The starting design is a 65-residue minibinder that lies against endoribonuclease YbeY from Blochmanniella pennsylvanica, using its strands, an N-terminal loop and its C-terminal tail. All structures here are predicted, and all effects on binding are computed from them rather than measured.

Target: MTSNQVIIDLQLACKNLHGLPNRKMFQSWVSAIFSIYKKKIELTVRIVDIKEMHYLNWYYLKKDCPTNVLSFPFTPPLGMKSPLLGDVVLCRQIIEYESKEKNVPGRSHWAHMIIHGSLHLLGYNHIVDKEAILMQRVERNILQKCGYRTCCHVAHR

Starting binder: MYVERKPGDPPLGVKRYPLPNPDLYIEMVAEPINPDKALVTYYLKRKSGEEIFLFSYIEEIEVYN

In the binder's tail, Val63 nestles among the target's Tyr60, Leu61, Leu70 and Phe72, while Tyr64 pairs backbone to backbone with target Ser71. The strands cover target Phe74, Pro77 and Met80, and binder Lys15 forms a salt bridge with target Asp9. Each mutant is made from and compared with the current lead, initially this design.

The first has arginine in place of Lys6, a loop residue that grazes target Arg46. Predicted binding is unchanged. Arg6 only brushes target Leu12 and Leu17, and although binder Arg5 and Pro11 lose some contacts, exchanging positive side chains at the rim seems to matter little.

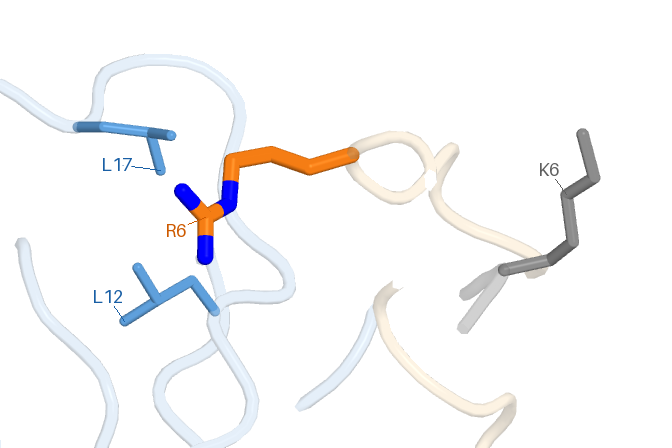
Arginine (orange) in place of Lys6 (gray, overlaid on the new pose), with target Leu12 and Leu17 in blue. Throughout, dashed lines are the polar contacts of just the one model drawn; only those that persist from model to model count as bonds in the text.

Next come phenylalanine in place of Pro35, which rests on target Tyr59, and leucine in place of Val63, in its hydrophobic pocket. The pair is computed to be strongly unfavorable. No reliable pose emerges; either larger side chain might crowd its site, but their effects cannot be separated.

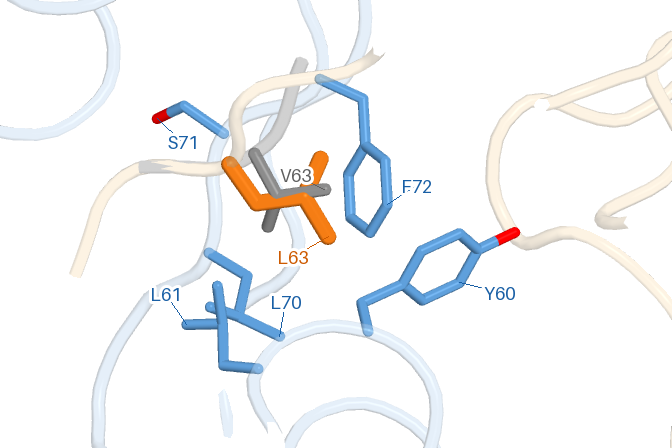
Leucine in place of Val63, with target Tyr60, Leu61, Leu70 and Phe72.

Alanine in place of Gly8, a loop residue skimming target Glu52 and Tyr55, is predicted to be harmless, though the lead stays the same. Ala8 finds no steady partner and the pose shifts. Binder Arg5 leaves target Gln11 and Arg46 while binder Tyr57 gains Thr75 and Pro76, so the changes may cancel.

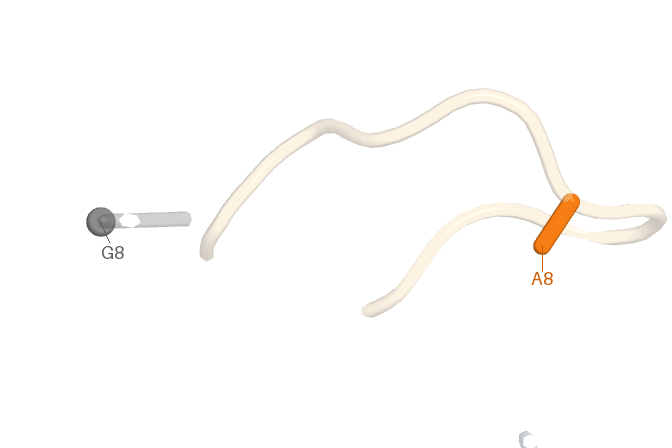
Alanine in place of Gly8, with the old binder overlaid on the new pose.

On the second strand, leucine in place of Met28 comes with isoleucine in place of Asn34. The methionine lies against target Phe74, and the asparagine just reaches Tyr59. Predicted binding is greatly reduced. Without a trustworthy pose, there are no contacts to show which replacement is responsible.

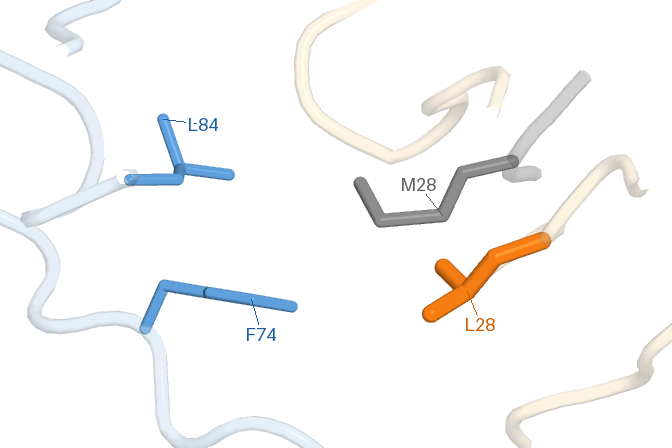
Leucine in place of Met28, with target Phe74 and Leu84.

Another mutant has only methionine in place of Val63, the tail residue held by target Tyr60, Leu61, Leu70 and Phe72. It is predicted to bind far more weakly and has no dependable pose. Methionine is also hydrophobic, which suggests that the pocket selects for valine's compact shape.

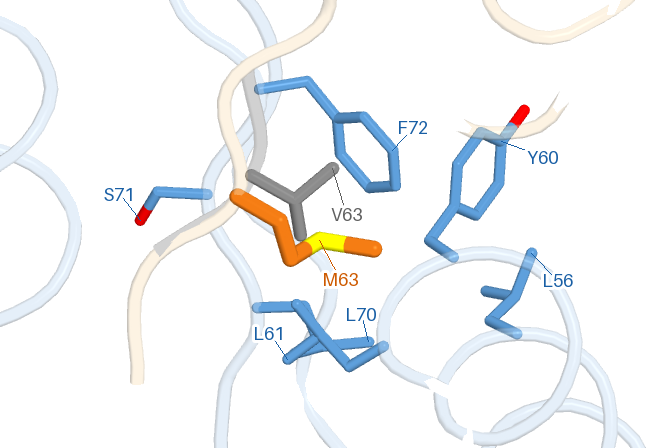
Methionine in place of Val63, with target Leu56, Tyr60, Leu61, Leu70 and Phe72.

Aspartate in place of Glu59 shortens a fourth-strand residue that touches target Phe74 and hydrogen-bonds to the Thr75 backbone. The replacement is computed to be neutral and is not kept. Asp59 hardly reaches Thr75, so that bond appears dispensable here, perhaps offset by binder Phe55 meeting target Pro77.

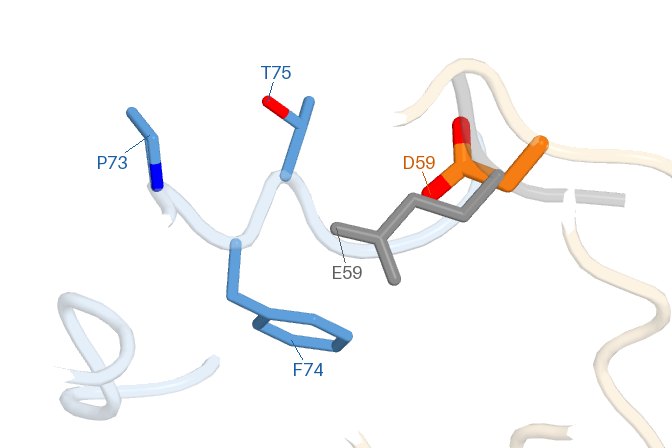
Aspartate in place of Glu59, with target Pro73, Phe74 and Thr75.

With tyrosine in place of Val63, the pocket around target Tyr60 and Phe72 is offered an aromatic ring. This mutant underperforms severely in silico and cannot be placed with confidence. As with methionine, the likely reason is too little room.

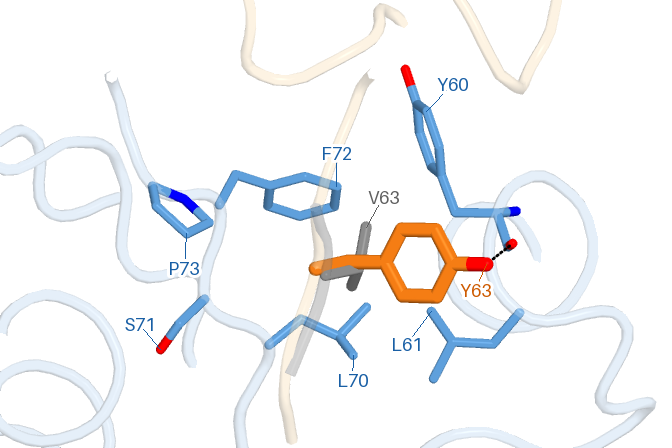
Tyrosine in place of Val63, with target Tyr60, Leu61, Leu70 and Phe72.

Phenylalanine in place of Tyr2, which grazes target Asp9, is paired with arginine in place of Tyr42, which meets target Met80 from the third strand. Predicted binding is reduced. Phe2 settles against target Ile7, Asp9 and Leu84, and Arg42 still reaches Met80, but binder Glu59 loses Phe74. A charged group may suit the methionine less than a ring does, though neither replacement is tested alone.

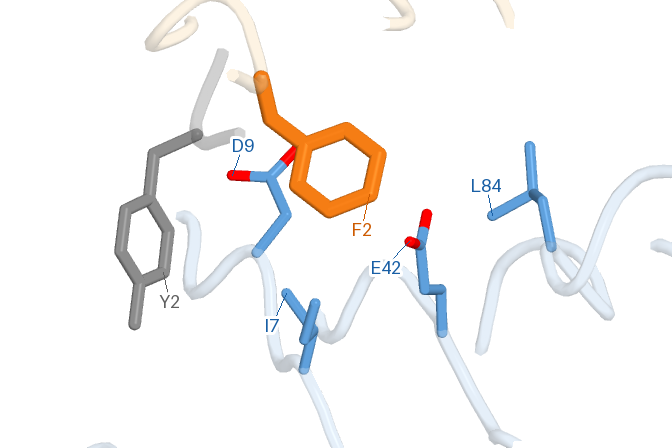
Phenylalanine in place of Tyr2, the old binder overlaid, with target Ile7, Asp9, Glu42 and Leu84.

Also at the N-terminus, lysine in place of Tyr2 comes with arginine in place of Val3. The tyrosine lightly touches target Asp9, and the valine has no steady contact. The mutant is predicted to bind more tightly and becomes the current lead. Lys2 has no regular partner, but Arg3 lies against Tyr55 on a target helix. Target Arg46 trades binder Arg5 for a salt bridge with binder Asp9 and a hydrogen bond to the Gly8 backbone. Parting two positive charges plausibly helps, but the credit belongs to the pair.

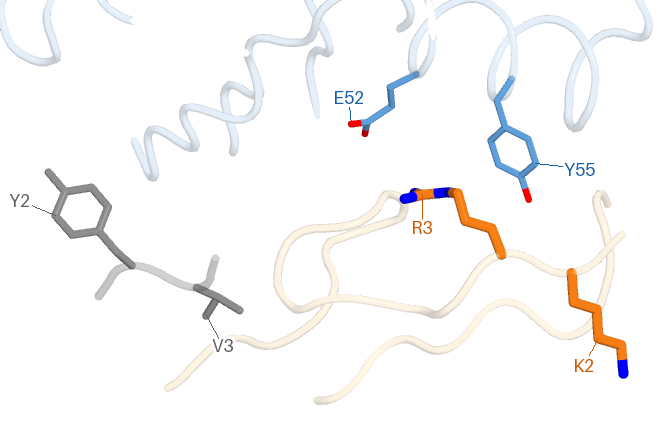
Lysine in place of Tyr2 and arginine in place of Val3, the old binder overlaid, with target Glu52 and Tyr55.

Lysine in place of Glu62 reverses the charge of a tail residue resting on target Pro73. This is predicted to be harmful. Lys62 keeps that contact, so local packing offers no explanation. The cost may lie in the N-terminal loop, where binder Arg3 loses target Tyr55, and binder Gly8 and Asp9 lose their bonds to Arg46.

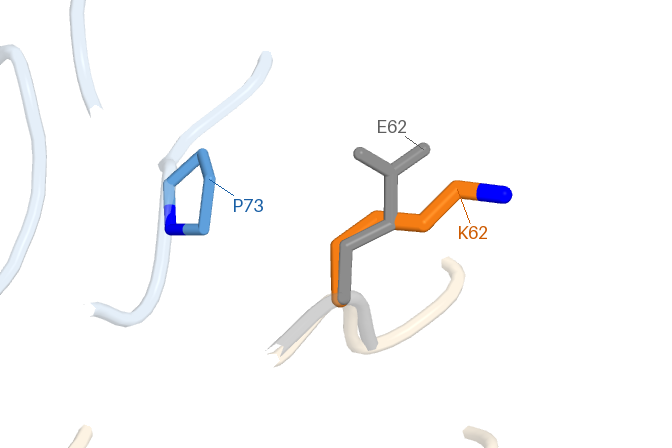
Lysine in place of Glu62, with target Pro73.

Arginine in place of Ala30 lengthens a second-strand residue with no steady target contact. It is computed to be favorable and is carried forward. Arg30 forms a salt bridge with target Asp87, hydrogen-bonds to the Pro73 backbone and lies along Phe74. Its long stem and charged tip seem well matched to this partly greasy, partly acidic patch, even though binder Asp9 loses its salt bridge.

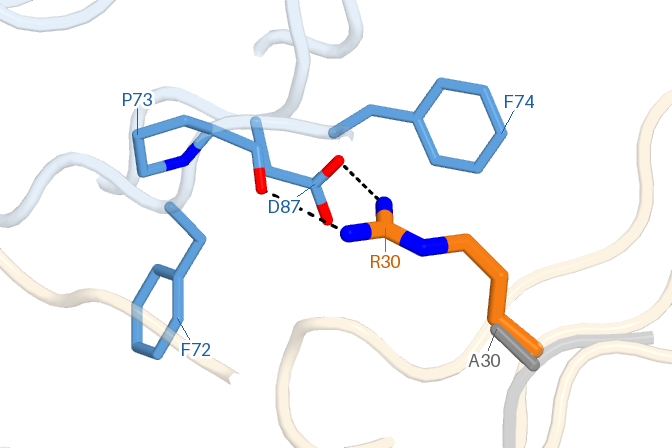
Arginine in place of Ala30, with target Phe72, Pro73, Phe74 and Asp87.

The next mutant has glutamate in place of Asn34, at the edge of target Tyr59, and phenylalanine in place of Tyr57, which now covers target Pro76 and Pro77 and hydrogen-bonds to the Thr75 backbone. It underperforms the current lead in silico. Glu34 stays peripheral, while Phe57 contacts Phe74, Pro76, Pro77 and Met80 but makes no hydrogen bond. The missing hydroxyl is a plausible cause, although the added charge could contribute.

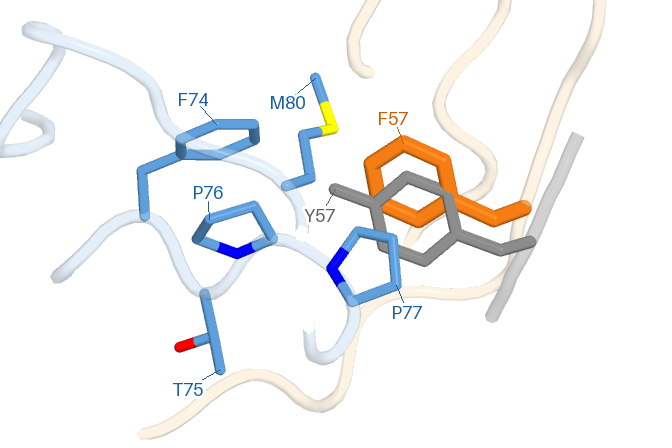
Phenylalanine in place of Tyr57, with target Phe74, Thr75, Pro76, Pro77 and Met80.

Leucine in place of Pro7, a loop residue without a steady target partner, leaves predicted binding unchanged and is not kept. Leu7 finds no partner either, which probably explains the indifference.

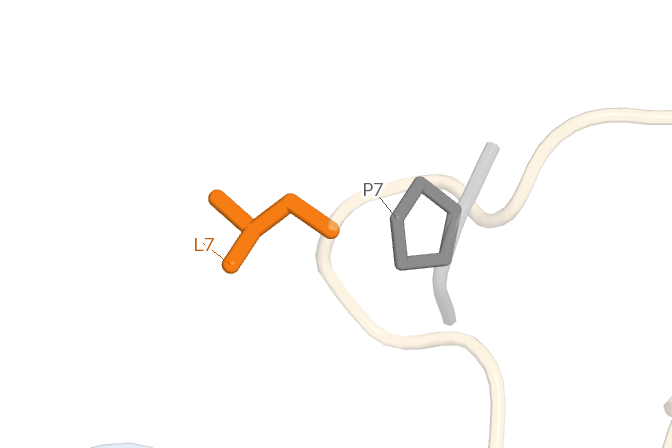
Leucine in place of Pro7, with the old binder overlaid on the new pose.

Further along, serine in place of the binder's Leu12 alters a residue that by now only grazes target Asp87. Predicted binding is improved, making this the current lead. Ser12 also merely grazes Asp87, so the contacts do not explain the gain.

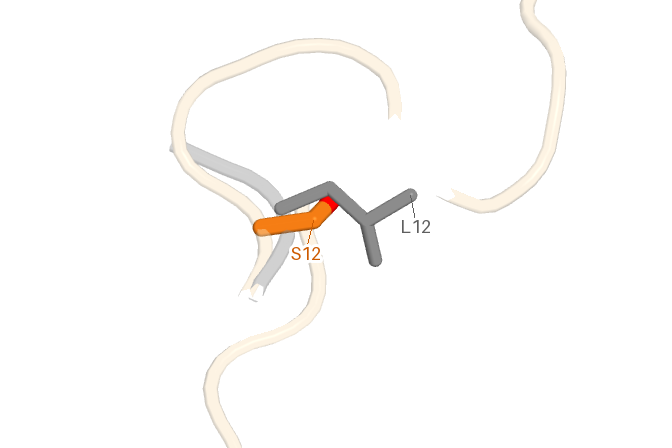
Serine in place of the binder's Leu12.

Isoleucine in place of Arg5, whose backbone now hydrogen-bonds to target Tyr55, is combined with phenylalanine in place of Glu59, which touches target Thr75 and bonds to its backbone. Together they are predicted to be very harmful. Ile5 has no steady contact, and Phe59 lies on Phe74 and Thr75 without the bond. Binder Arg30 and Tyr57 also lose their hydrogen bonds to the target backbone. Since aspartate is tolerated at position 59, this wider disruption seems a likelier cause than losing glutamate itself, though either replacement could drive it.

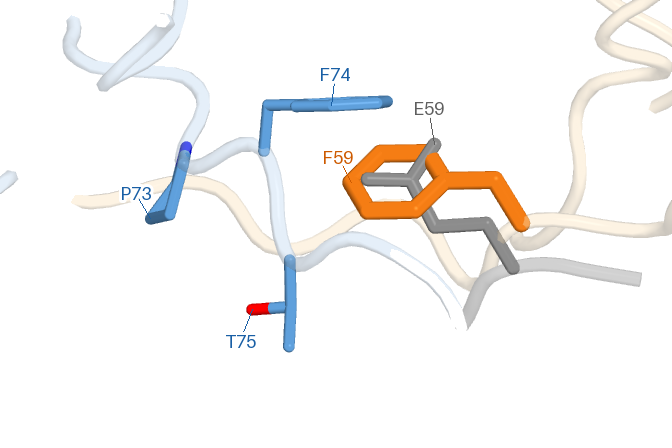
Phenylalanine in place of Glu59, with target Pro73, Phe74 and Thr75.

Histidine in place of Phe55 comes with valine in place of Tyr64. The phenylalanine covers target Pro77 and Met80; the tyrosine lies against Pro73, His120 and Asn125 while its backbone pairs with Ser71. The mutant is predicted to bind much more weakly. No credible pose remains, possibly because two packing sites are disturbed at once.

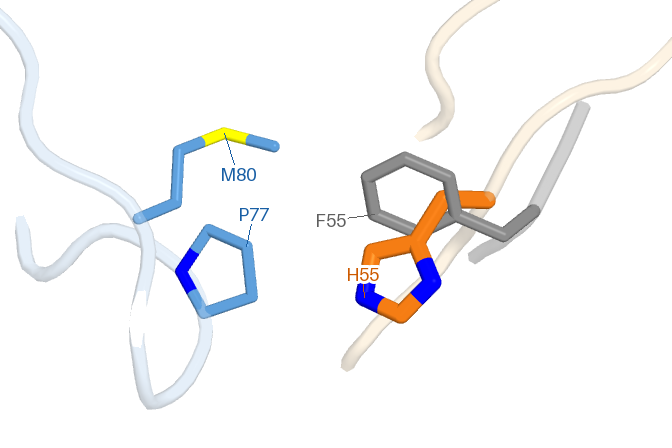
Histidine in place of Phe55, laid onto the earlier design's pose, with target Pro77 and Met80.

The best design overall carries lysine in place of Tyr2, arginine in place of both Val3 and Ala30, and serine in place of Leu12. It far outperforms the start in silico, with a confidently predicted interface.

Final binder: MKRERKPGDPPSGVKRYPLPNPDLYIEMVREPINPDKALVTYYLKRKSGEEIFLFSYIEEIEVYN

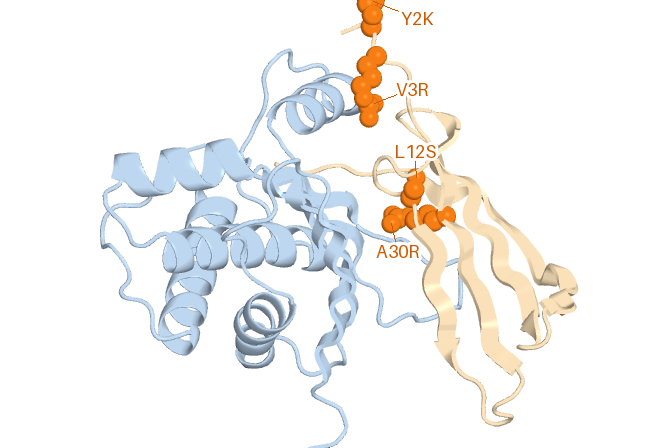
The final complex, with the target pale blue, the binder pale orange and side chains that differ from the start as orange spheres.

Against this target, the predictions favor a tail with compact valine at position 63 and backbone hydrogen bonds from Tyr64 and Asn65. On the strands they favor arginine at 30, reaching target Asp87 and the Pro73 backbone. Binder Met28, Tyr42, Phe55 and Tyr57 supply hydrophobic cover for the target loop from Phe74 to Met80, although these side chains, like Tyr64, are only changed in pairs. Binder Lys15 keeps its salt bridge but is never varied.

In the binder's N-terminal loop, the predictions favor Lys2 with Arg3, and serine at 12, while positions 6 to 8 tolerate the replacements tried. They argue against larger side chains at 63, lysine at 62, and combinations that strip the strands of hydrogen bonds to the target backbone at Pro73 and Thr75.